Nanobody variants against a YdhG-like domain protein

The binder covers a largely helical surface, together with neighboring loops, on a YdhG-like domain-containing protein from Furfurilactobacillus siliginis. The patch mixes hydrophobic side chains with polar and charged ones. All structures and binding effects here are computed and have yet to be tested at the bench.

Target sequence: MKLADVVTTYIESFDEPVRSRLEAVRALVHQLVPDVTEKIGYQMPAFVDQGRNLIYIGGFKDHLGVFPGVVDDQFAEYRTGKGTLQFKNNVPLPMDVIAQVVKAKHSALLKK

Starting nanobody sequence: EVQLVESGGGLVQAGGSLRLSCVASGITVSTSDLAWYRQPPGNERDWVATIIKEYLVYADSVKGRFTVSRDNAKNTLYLQMNSLEPEDTATYYCWDTNNRIWGQGTLVTVSS

The two are predicted to dock like this:
Amino acid sequence: MKLADVVTTYIESFDEPVRSRLEAVRALVHQLVPDVTEKIGYQMPAFVDQGRNLIYIGGFKDHLGVFPGVVDDQFAEYRTGKGTLQFKNNVPLPMDVIAQVVKAKHSALLKK
Amino acid sequence: EVQLVESGGGLVQAGGSLRLSCVASGITVSTSDLAWYRQPPGNERDWVATIIKEYLVYADSVKGRFTVSRDNAKNTLYLQMNSLEPEDTATYYCWDTNNRIWGQGTLVTVSS
């Protein structure tokens, strides 16, 4: 993985379960988009594919956030009104949903 | 040095089953984030499945037909492929995200 130390430091600043959830999503993005790179943007991890922002992920007290979300109705259960997806700590982390989001964003970038 | 060696490919009839192996050296499969990809003839590599910690994530096209597993004693990642279709014809690769290493691939041909 092309890991950035600042992203590692960000993730390690959280308690469980958020720390492990952030680690799992970080690893998933790298598996789905092998050439992805990392930075910090808006004080949270951003994943960059070919110079363009793919997604951001953030840890919060009671959830993990994925930014920007998608408008597709298949993600409506997790969507907030501002295009953010929230994955609450007290529900199993739906990695298959997050994978679908990452794939949708990646495909959109490939089409340019 | 990290090496991944795929095997188990071959010719199989539609509806058949096949199990692929990815034998690793230089890493420990039980604690590694690993993926299966495939490259159909004349096409780009497509993501197939991912294993991260306890999370198993599958591409929509293979859900319910393919299963990923580990054998820690043999340091091996498996892909069990059931209900094979001609569209599953591809060279299959395992991918180590952390080290950015591909295996050499194993060819699967599904005849109608």
């Amino acid at each position: 993985m092309k890991l950035a130390d600042v992203v590692t430091t960000y993730i390690e600043s959280f308690d469980e379960p958020v720390r492990s959830r952030l680690e799992a999503v970080r690893a998933l993005v790298h598996q789905l988009v092998p050439d992805v790179t990392e930075k910090i943007g808006y004080q949270m991890p951003a994943f960059v594919d070919q110079g363009r922002n793919l997604i951001y992920i953030g840890g919060f007290k009671d959830h993990l956030g994925v930014f920007p979300g998608v408008v597709d109705d298949q993600f409506a259960e997790y969507r907030t009104g501002k295009g953010t997806l929230q994955f609450k700590n007290n529900v199993p982390l739906p990695m298959d949903v997050i994978a679908q989001v990452v794939k949708a964003k990646h495909s959109a970038l490939l089409k340019k | 040095e990290v090496q991944l060696v795929e095997s188990g490919g071959g010719l199989v009839q539609a509806g058949g089953s096949l199990r692929l192996s990815c034998v690793a050296s230089g890493i420990t499969v039980s604690t590694s984030d690993l993926a299966w990809y495939r490259q159909p003839p004349g096409n780009e590599r497509d993501w197939v499945a991912t294993i991260i910690k306890e999370y198993l994530v599958y591409a929509d096209s293979v859900k319910g037909r393919f299963t990923v597993s580990r054998d820690n004693a043999k340091n091996t990642l498996y892909l069990q492929m059931n209900s094979l279709e001609p569209e599953d014809t591809a060279t299959y690769y395992c991918w180590d995200t952390n080290n950015r290493i591909w295996g050499q691939g194993t060819l699967v041909t599904v005849s109608s």

Residues are numbered sequentially along each chain, without an antibody numbering scheme. The nanobody meets the target through its three complementarity-determining loops (CDR1, CDR2 and CDR3) and some framework residues. Each variant is made from and compared with the parent, the best design so far.

Variant 1. What is modeled in this case is A35D, and it appears to impair binding severely. In the parent, CDR1 Ala35 rests against target Gln31, whereas the variant yields no reliable bound structure. Aspartate is larger and charged, and may be hard to bury where only a methyl group sat. The starting design remains the parent.

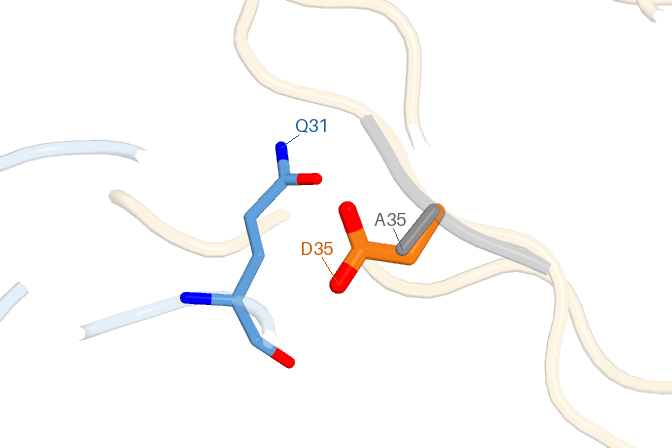
A35D overlaid on the parent's pose near target Gln31, with the old side chain in gray, the new one in orange and target residues in blue. Each close-up shows one of several predicted models, with close polar atoms joined by dashes; the discussion ignores those that don't recur across predictions.

Variant 2. The D33N variant binds the target better, probably. CDR1 Asp33 lies against target Ala27 and makes a backbone hydrogen bond to Gln31. Asn33 only grazes target Met1, Ala27 and Gln31, and binder Ala35 loses its packing on Gln31. These contacts do not explain the gain, though shedding a charge beside an uncharged patch may help. D33N is carried forward.

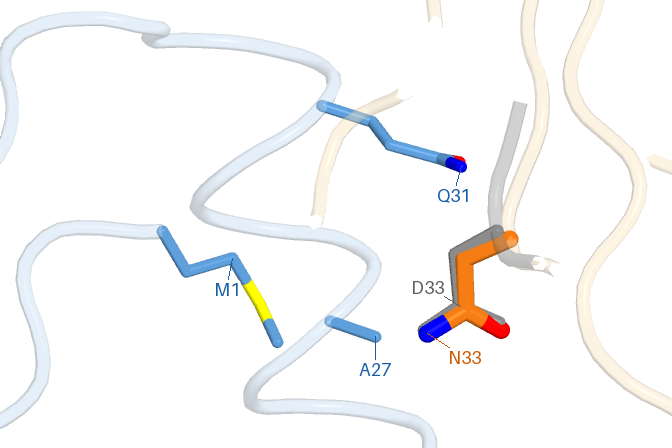
D33N with target Met1, Ala27 and Gln31.

Variant 3. Introduce T50Y and what you get is a steep decline in predicted binding. CDR2 Thr50 both touches and hydrogen-bonds to target Gln31, but with tyrosine the nanobody cannot be placed with any certainty. Tyrosine retains a hydroxyl, yet holds it at the far end of a ring that probably does not fit here. The parent stays.

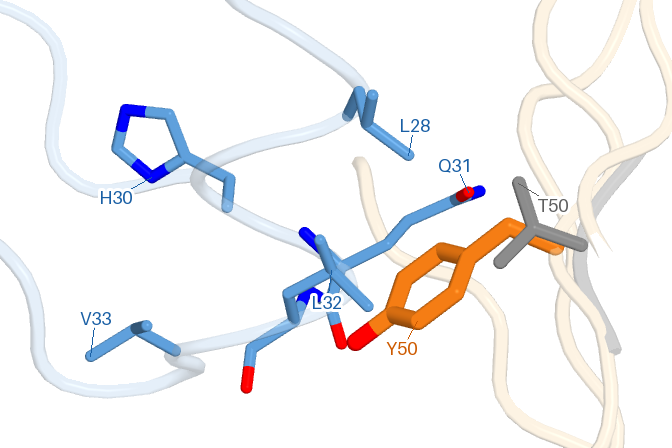
T50Y overlaid on the parent's pose, with target Leu28, His30, Gln31, Leu32 and Val33.

Variant 4. The modeled grip of the Y55Q variant on the target loosens. CDR2 Tyr55 spreads across target Ala24, Leu93 and Met95, while glutamine keeps only Met95. Binder Thr97 and Asn98 also release target Met1, and new contacts from binder Ala35, Tyr37 and Ile52 evidently do not compensate. A broad ring likely covers this hydrophobic patch better than a slender amide does. Tyr55 is retained.

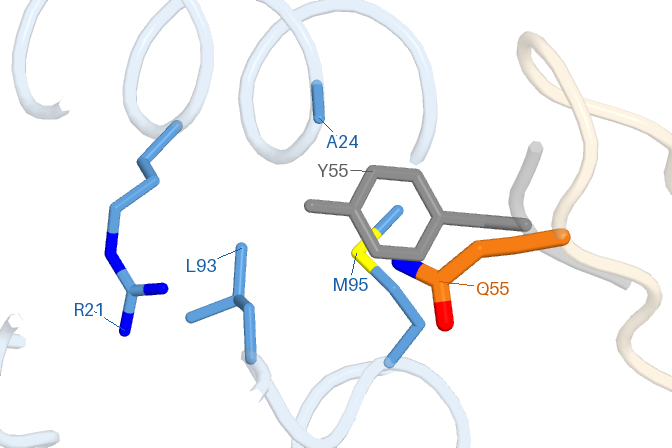
Y55Q with target Arg21, Ala24, Leu93 and Met95.

Variant 5. With T97K, the computed complex seems much more loosely bound. CDR3 Thr97 nestles against target Met1, His30 and Gln31, with a hydrogen bond to Gln31 and a backbone one to Met1. The lysine variant has no dependable binding mode, suggesting that a long, charged chain cannot occupy the short threonine's place. The mutation is dropped.

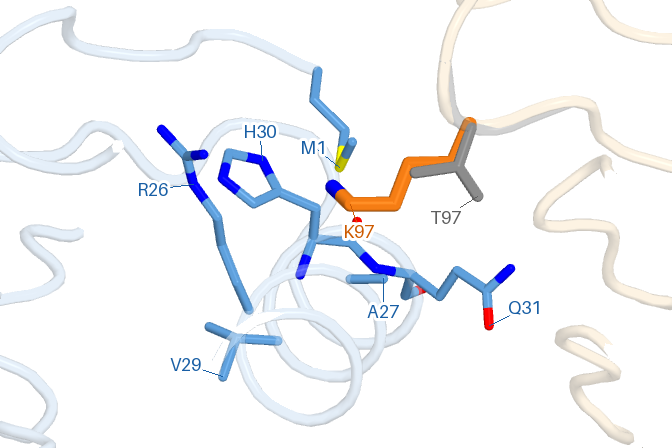
T97K overlaid on the parent's pose, with nearby target residues including Met1, His30 and Gln31.

Variant 6. Here the mutation modeled is I52Q, which appears to weaken binding greatly. CDR2 Ile52 sits on target Ala24, Ala27, Leu28 and Gln31, a mostly nonpolar helix face. No convincing complex emerges with glutamine, whose amide would presumably give up water there without finding enough hydrogen-bond partners. The parent is unchanged.

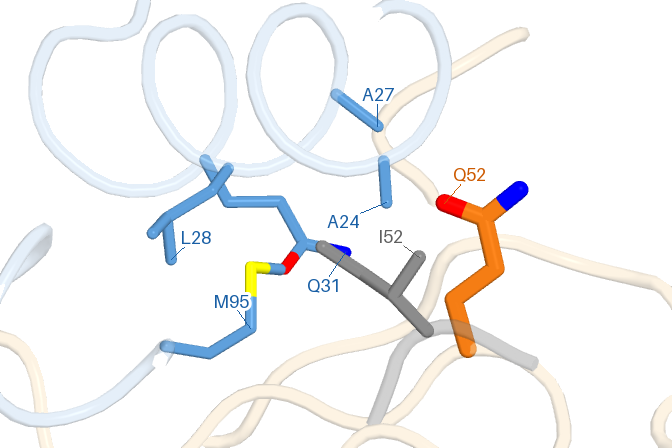
I52Q overlaid on the parent's pose, with target Ala24, Ala27, Leu28, Gln31 and Met95.

Variant 7. The V57Y variant probably binds the target far worse. CDR2 Val57 leans on target Met95 and Asp96, on another helix, and the variant's position on the target is left unresolved. The likely trouble is size, since a tyrosine ring needs much more room than a compact valine. Val57 stays.

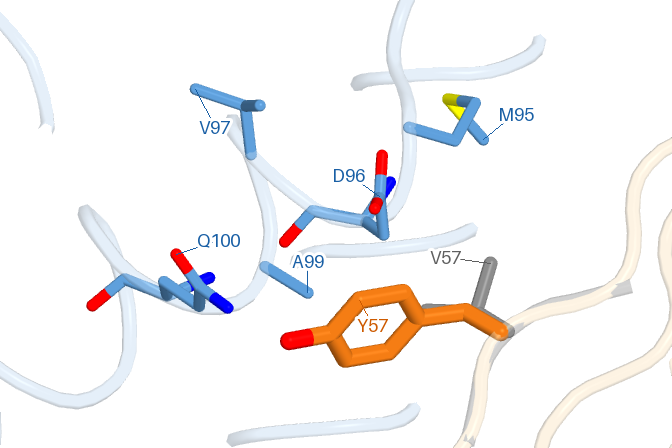
V57Y overlaid on the parent's pose, with target Met95, Asp96, Val97, Ala99 and Gln100.

Variant 8. Introduce T97S and the prediction is an improvement in binding. Serine in CDR3 gives up threonine's contacts with target Met1, but still packs against His30 and Gln31 and hydrogen-bonds to Gln31. Around target Gln31, binder Ala35 gains a backbone hydrogen bond and Trp95 gains packing, while binder Leu34 and Thr50 lose hydrogen bonds and Ile52 loses packing. Binder Tyr37 also bonds to the backbone of target Leu32. Removing a methyl while keeping the hydroxyl may let the surfaces settle together more comfortably. The new parent carries D33N and T97S.

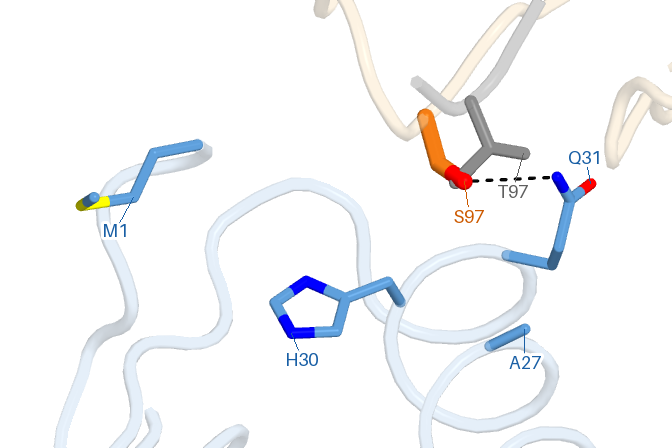
T97S with target Met1, Ala27, His30 and Gln31.

Variant 9. The predicted grip of the S32A variant neither tightens nor loosens appreciably. Neither serine nor alanine at this CDR1 position makes lasting contact with the target, so the lost hydroxyl presumably has little role in binding. The parent keeps Ser32.

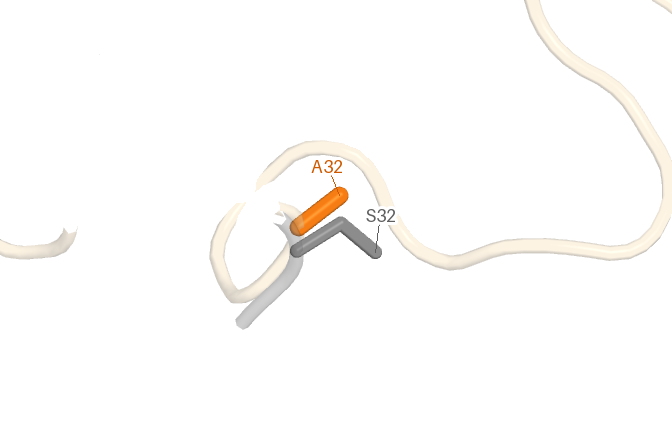
S32A, with no target residue near enough to be drawn.

Variant 10. With S97R, the modeled complex seems far more loosely bound. CDR3 Ser97 fits against target His30 and Gln31 and hydrogen-bonds to the latter, whereas the arginine variant finds no credible placement. Arginine is a capable hydrogen-bond donor but, like lysine, is probably too long for this site, and its charge may add to the cost. Ser97 stays.

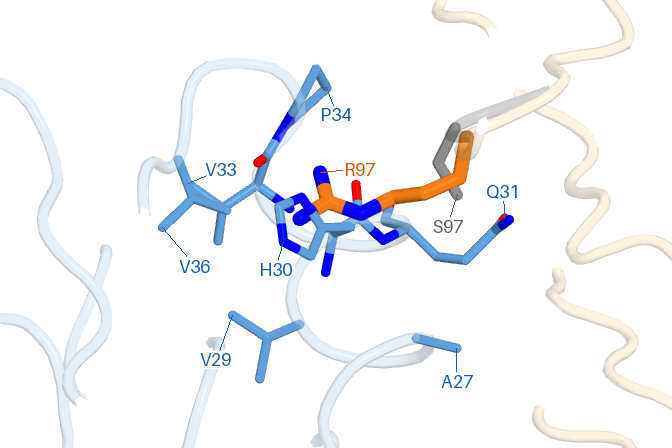
S97R overlaid on the parent's pose, with nearby target residues including His30, Gln31 and Pro34.

Variant 11. This time the model carries N33Q, and it appears to impair binding. In the current parent, CDR1 Asn33 packs against target Ala27 and makes a backbone hydrogen bond to Gln31. Glutamine does the same, so the contacts leave the decline unexplained. Its extra methylene may add flexibility with nothing gained in return. Asn33 is retained.

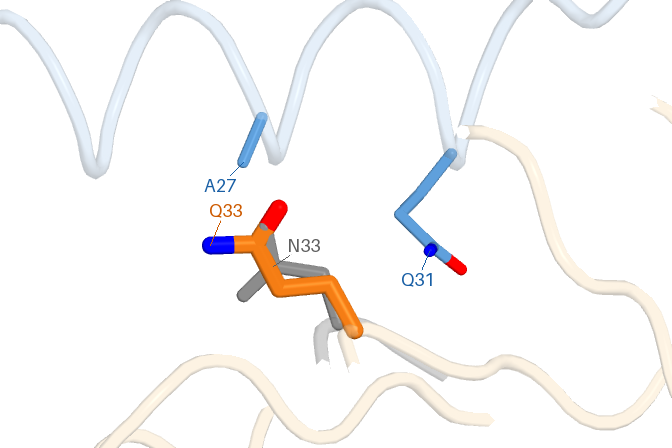
N33Q with target Ala27 and Gln31.

Variant 12. The S97F variant binds the target much worse, in all likelihood. Phenylalanine lacks the hydroxyl that CDR3 Ser97 offers beside target His30 and Gln31, and no trustworthy complex is obtained. Because this side chain is neutral, the result points to bulk or the missing hydroxyl, rather than charge alone, as the problem at this position. The parent stands.

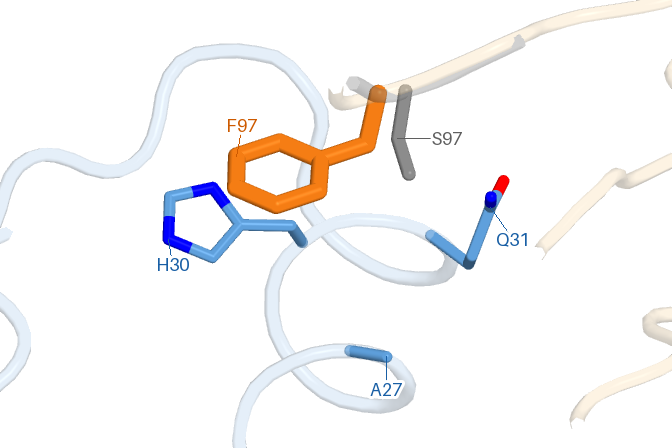
S97F with target Ala27, His30 and Gln31.

Variant 13. Introduce L56R and you get essentially no shift in predicted binding. This CDR2 position has no persistent target contact as either leucine or arginine, which probably explains why it accepts a charge. Contacts with target Gln31 reshuffle: binder Leu34 and Thr50 regain hydrogen bonds, Ser97 loses its own, and Ala35 trades a backbone bond for packing. The mutation is not carried forward.

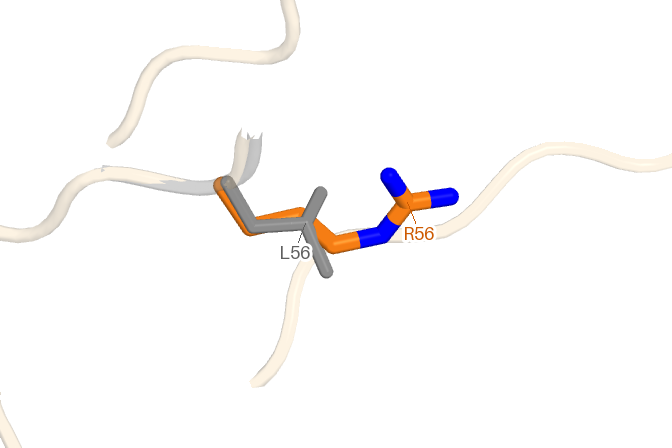
L56R, with no target residue within drawing range.

Variant 14. The computed grip of the R100K variant stays about the same. CDR3 Arg100 hydrogen-bonds to the backbone of target Pro34 and forms a salt bridge with target Asp35. Lysine keeps the Pro34 bond but exchanges the salt bridge for a hydrogen bond to target His30, and binder Ile52 regains contact with Gln31. Either long, basic side chain seems able to find partners along this edge. The parent keeps Arg100.

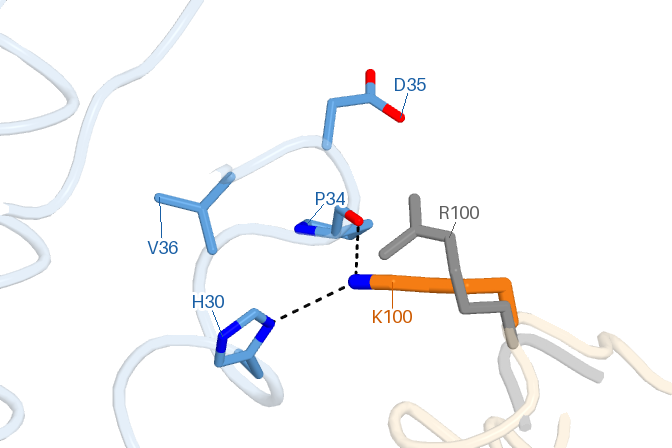
R100K with target His30, Pro34, Asp35 and Val36.

Variant 15. With A35L, the predicted complex seems much more loosely bound. CDR1 Ala35 lies close enough to target Gln31 to hydrogen-bond through its backbone, and the leucine variant gives no well-defined bound arrangement. Nonpolar leucine fares poorly just as charged aspartate does, so lack of space is the simplest reading. Ala35 stays.

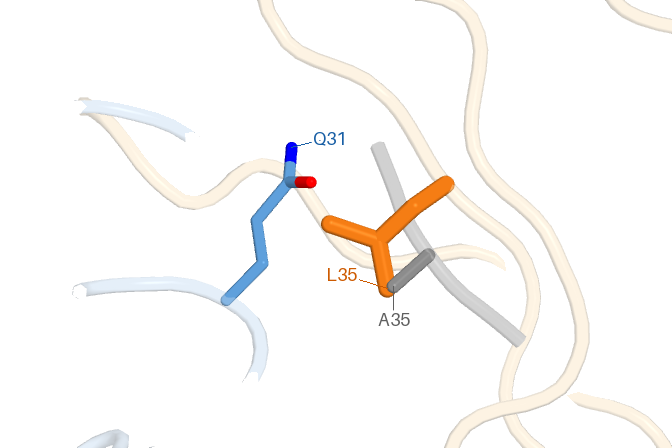
A35L with target Gln31.

Variant 16. What is modeled here is I52W, and it appears to impair binding heavily. CDR2 Ile52 contacts target Ala24, Ala27 and Leu28, while tryptophan shifts to Glu23, Ala24 and Ala27 and misses Leu28. Binder Asn33 gains contacts with target Ala27 and Gln31, but binder Tyr37 loses its bond to target Leu32, Tyr55 leaves target Leu93, and Ser97 stops packing on target Gln31. The large ring probably disturbs how the nanobody sits, so shape seems to matter here as well as hydrophobicity. The parent is kept.

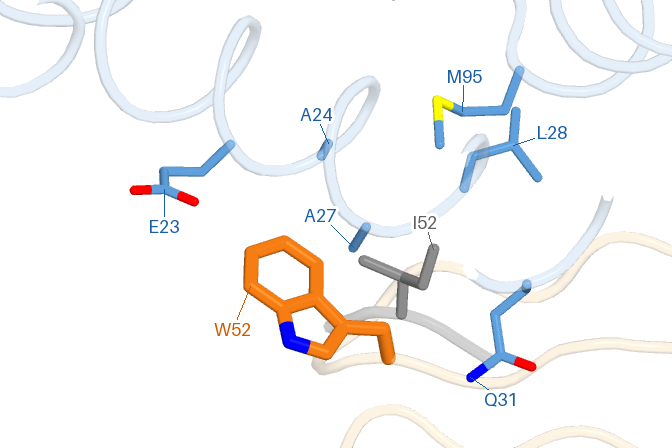
I52W with target Glu23, Ala24, Ala27, Leu28, Gln31 and Met95.

The best design overall is variant 8, carrying D33N and T97S. It has a confidently modeled interface and is predicted to bind far better than the starting nanobody.

Final nanobody sequence: EVQLVESGGGLVQAGGSLRLSCVASGITVSTSNLAWYRQPPGNERDWVATIIKEYLVYADSVKGRFTVSRDNAKNTLYLQMNSLEPEDTATYYCWDSNNRIWGQGTLVTVSS

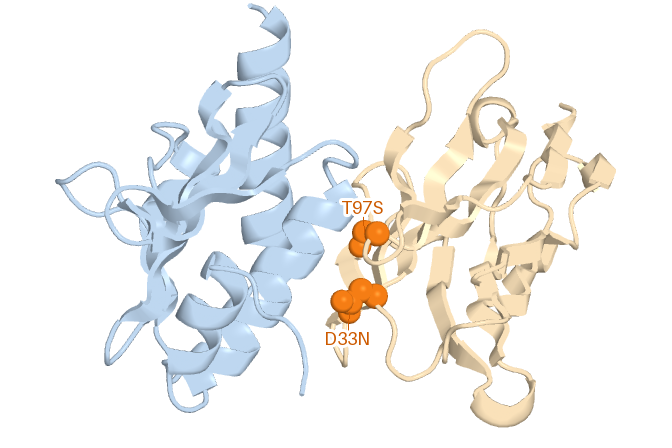
The final complex, with the target in pale blue, the binder in pale orange and the side chains that differ from the start as orange spheres.

The predictions favor a binder that surrounds target Gln31 with compact side chains: asparagine at binder position 33, alanine at 35, threonine at 50 and serine at 97. On the neighboring hydrophobic surface, they favor branched aliphatic Ile52 against target Ala24, Ala27 and Leu28, aromatic Tyr55 over target Ala24, Leu93 and Met95, and small Val57 beside target Met95 and Asp96.

Binder Tyr37, Trp47, Trp95 and Trp102 add aromatic contacts along target Gln31 to Pro34, and binder Lys53 pairs with target Glu23, though none of these is varied here. Binder position 100 accepts arginine or lysine, and positions 32 and 56 tolerate the changes tried without predicted gain. The calculations argue for avoiding bulky side chains at binder positions 35, 50, 57 and 97, an oversized ring at 52, glutamine at 33, 52 or 55, and charged residues at 33, 35 or 97, close to target Gln31.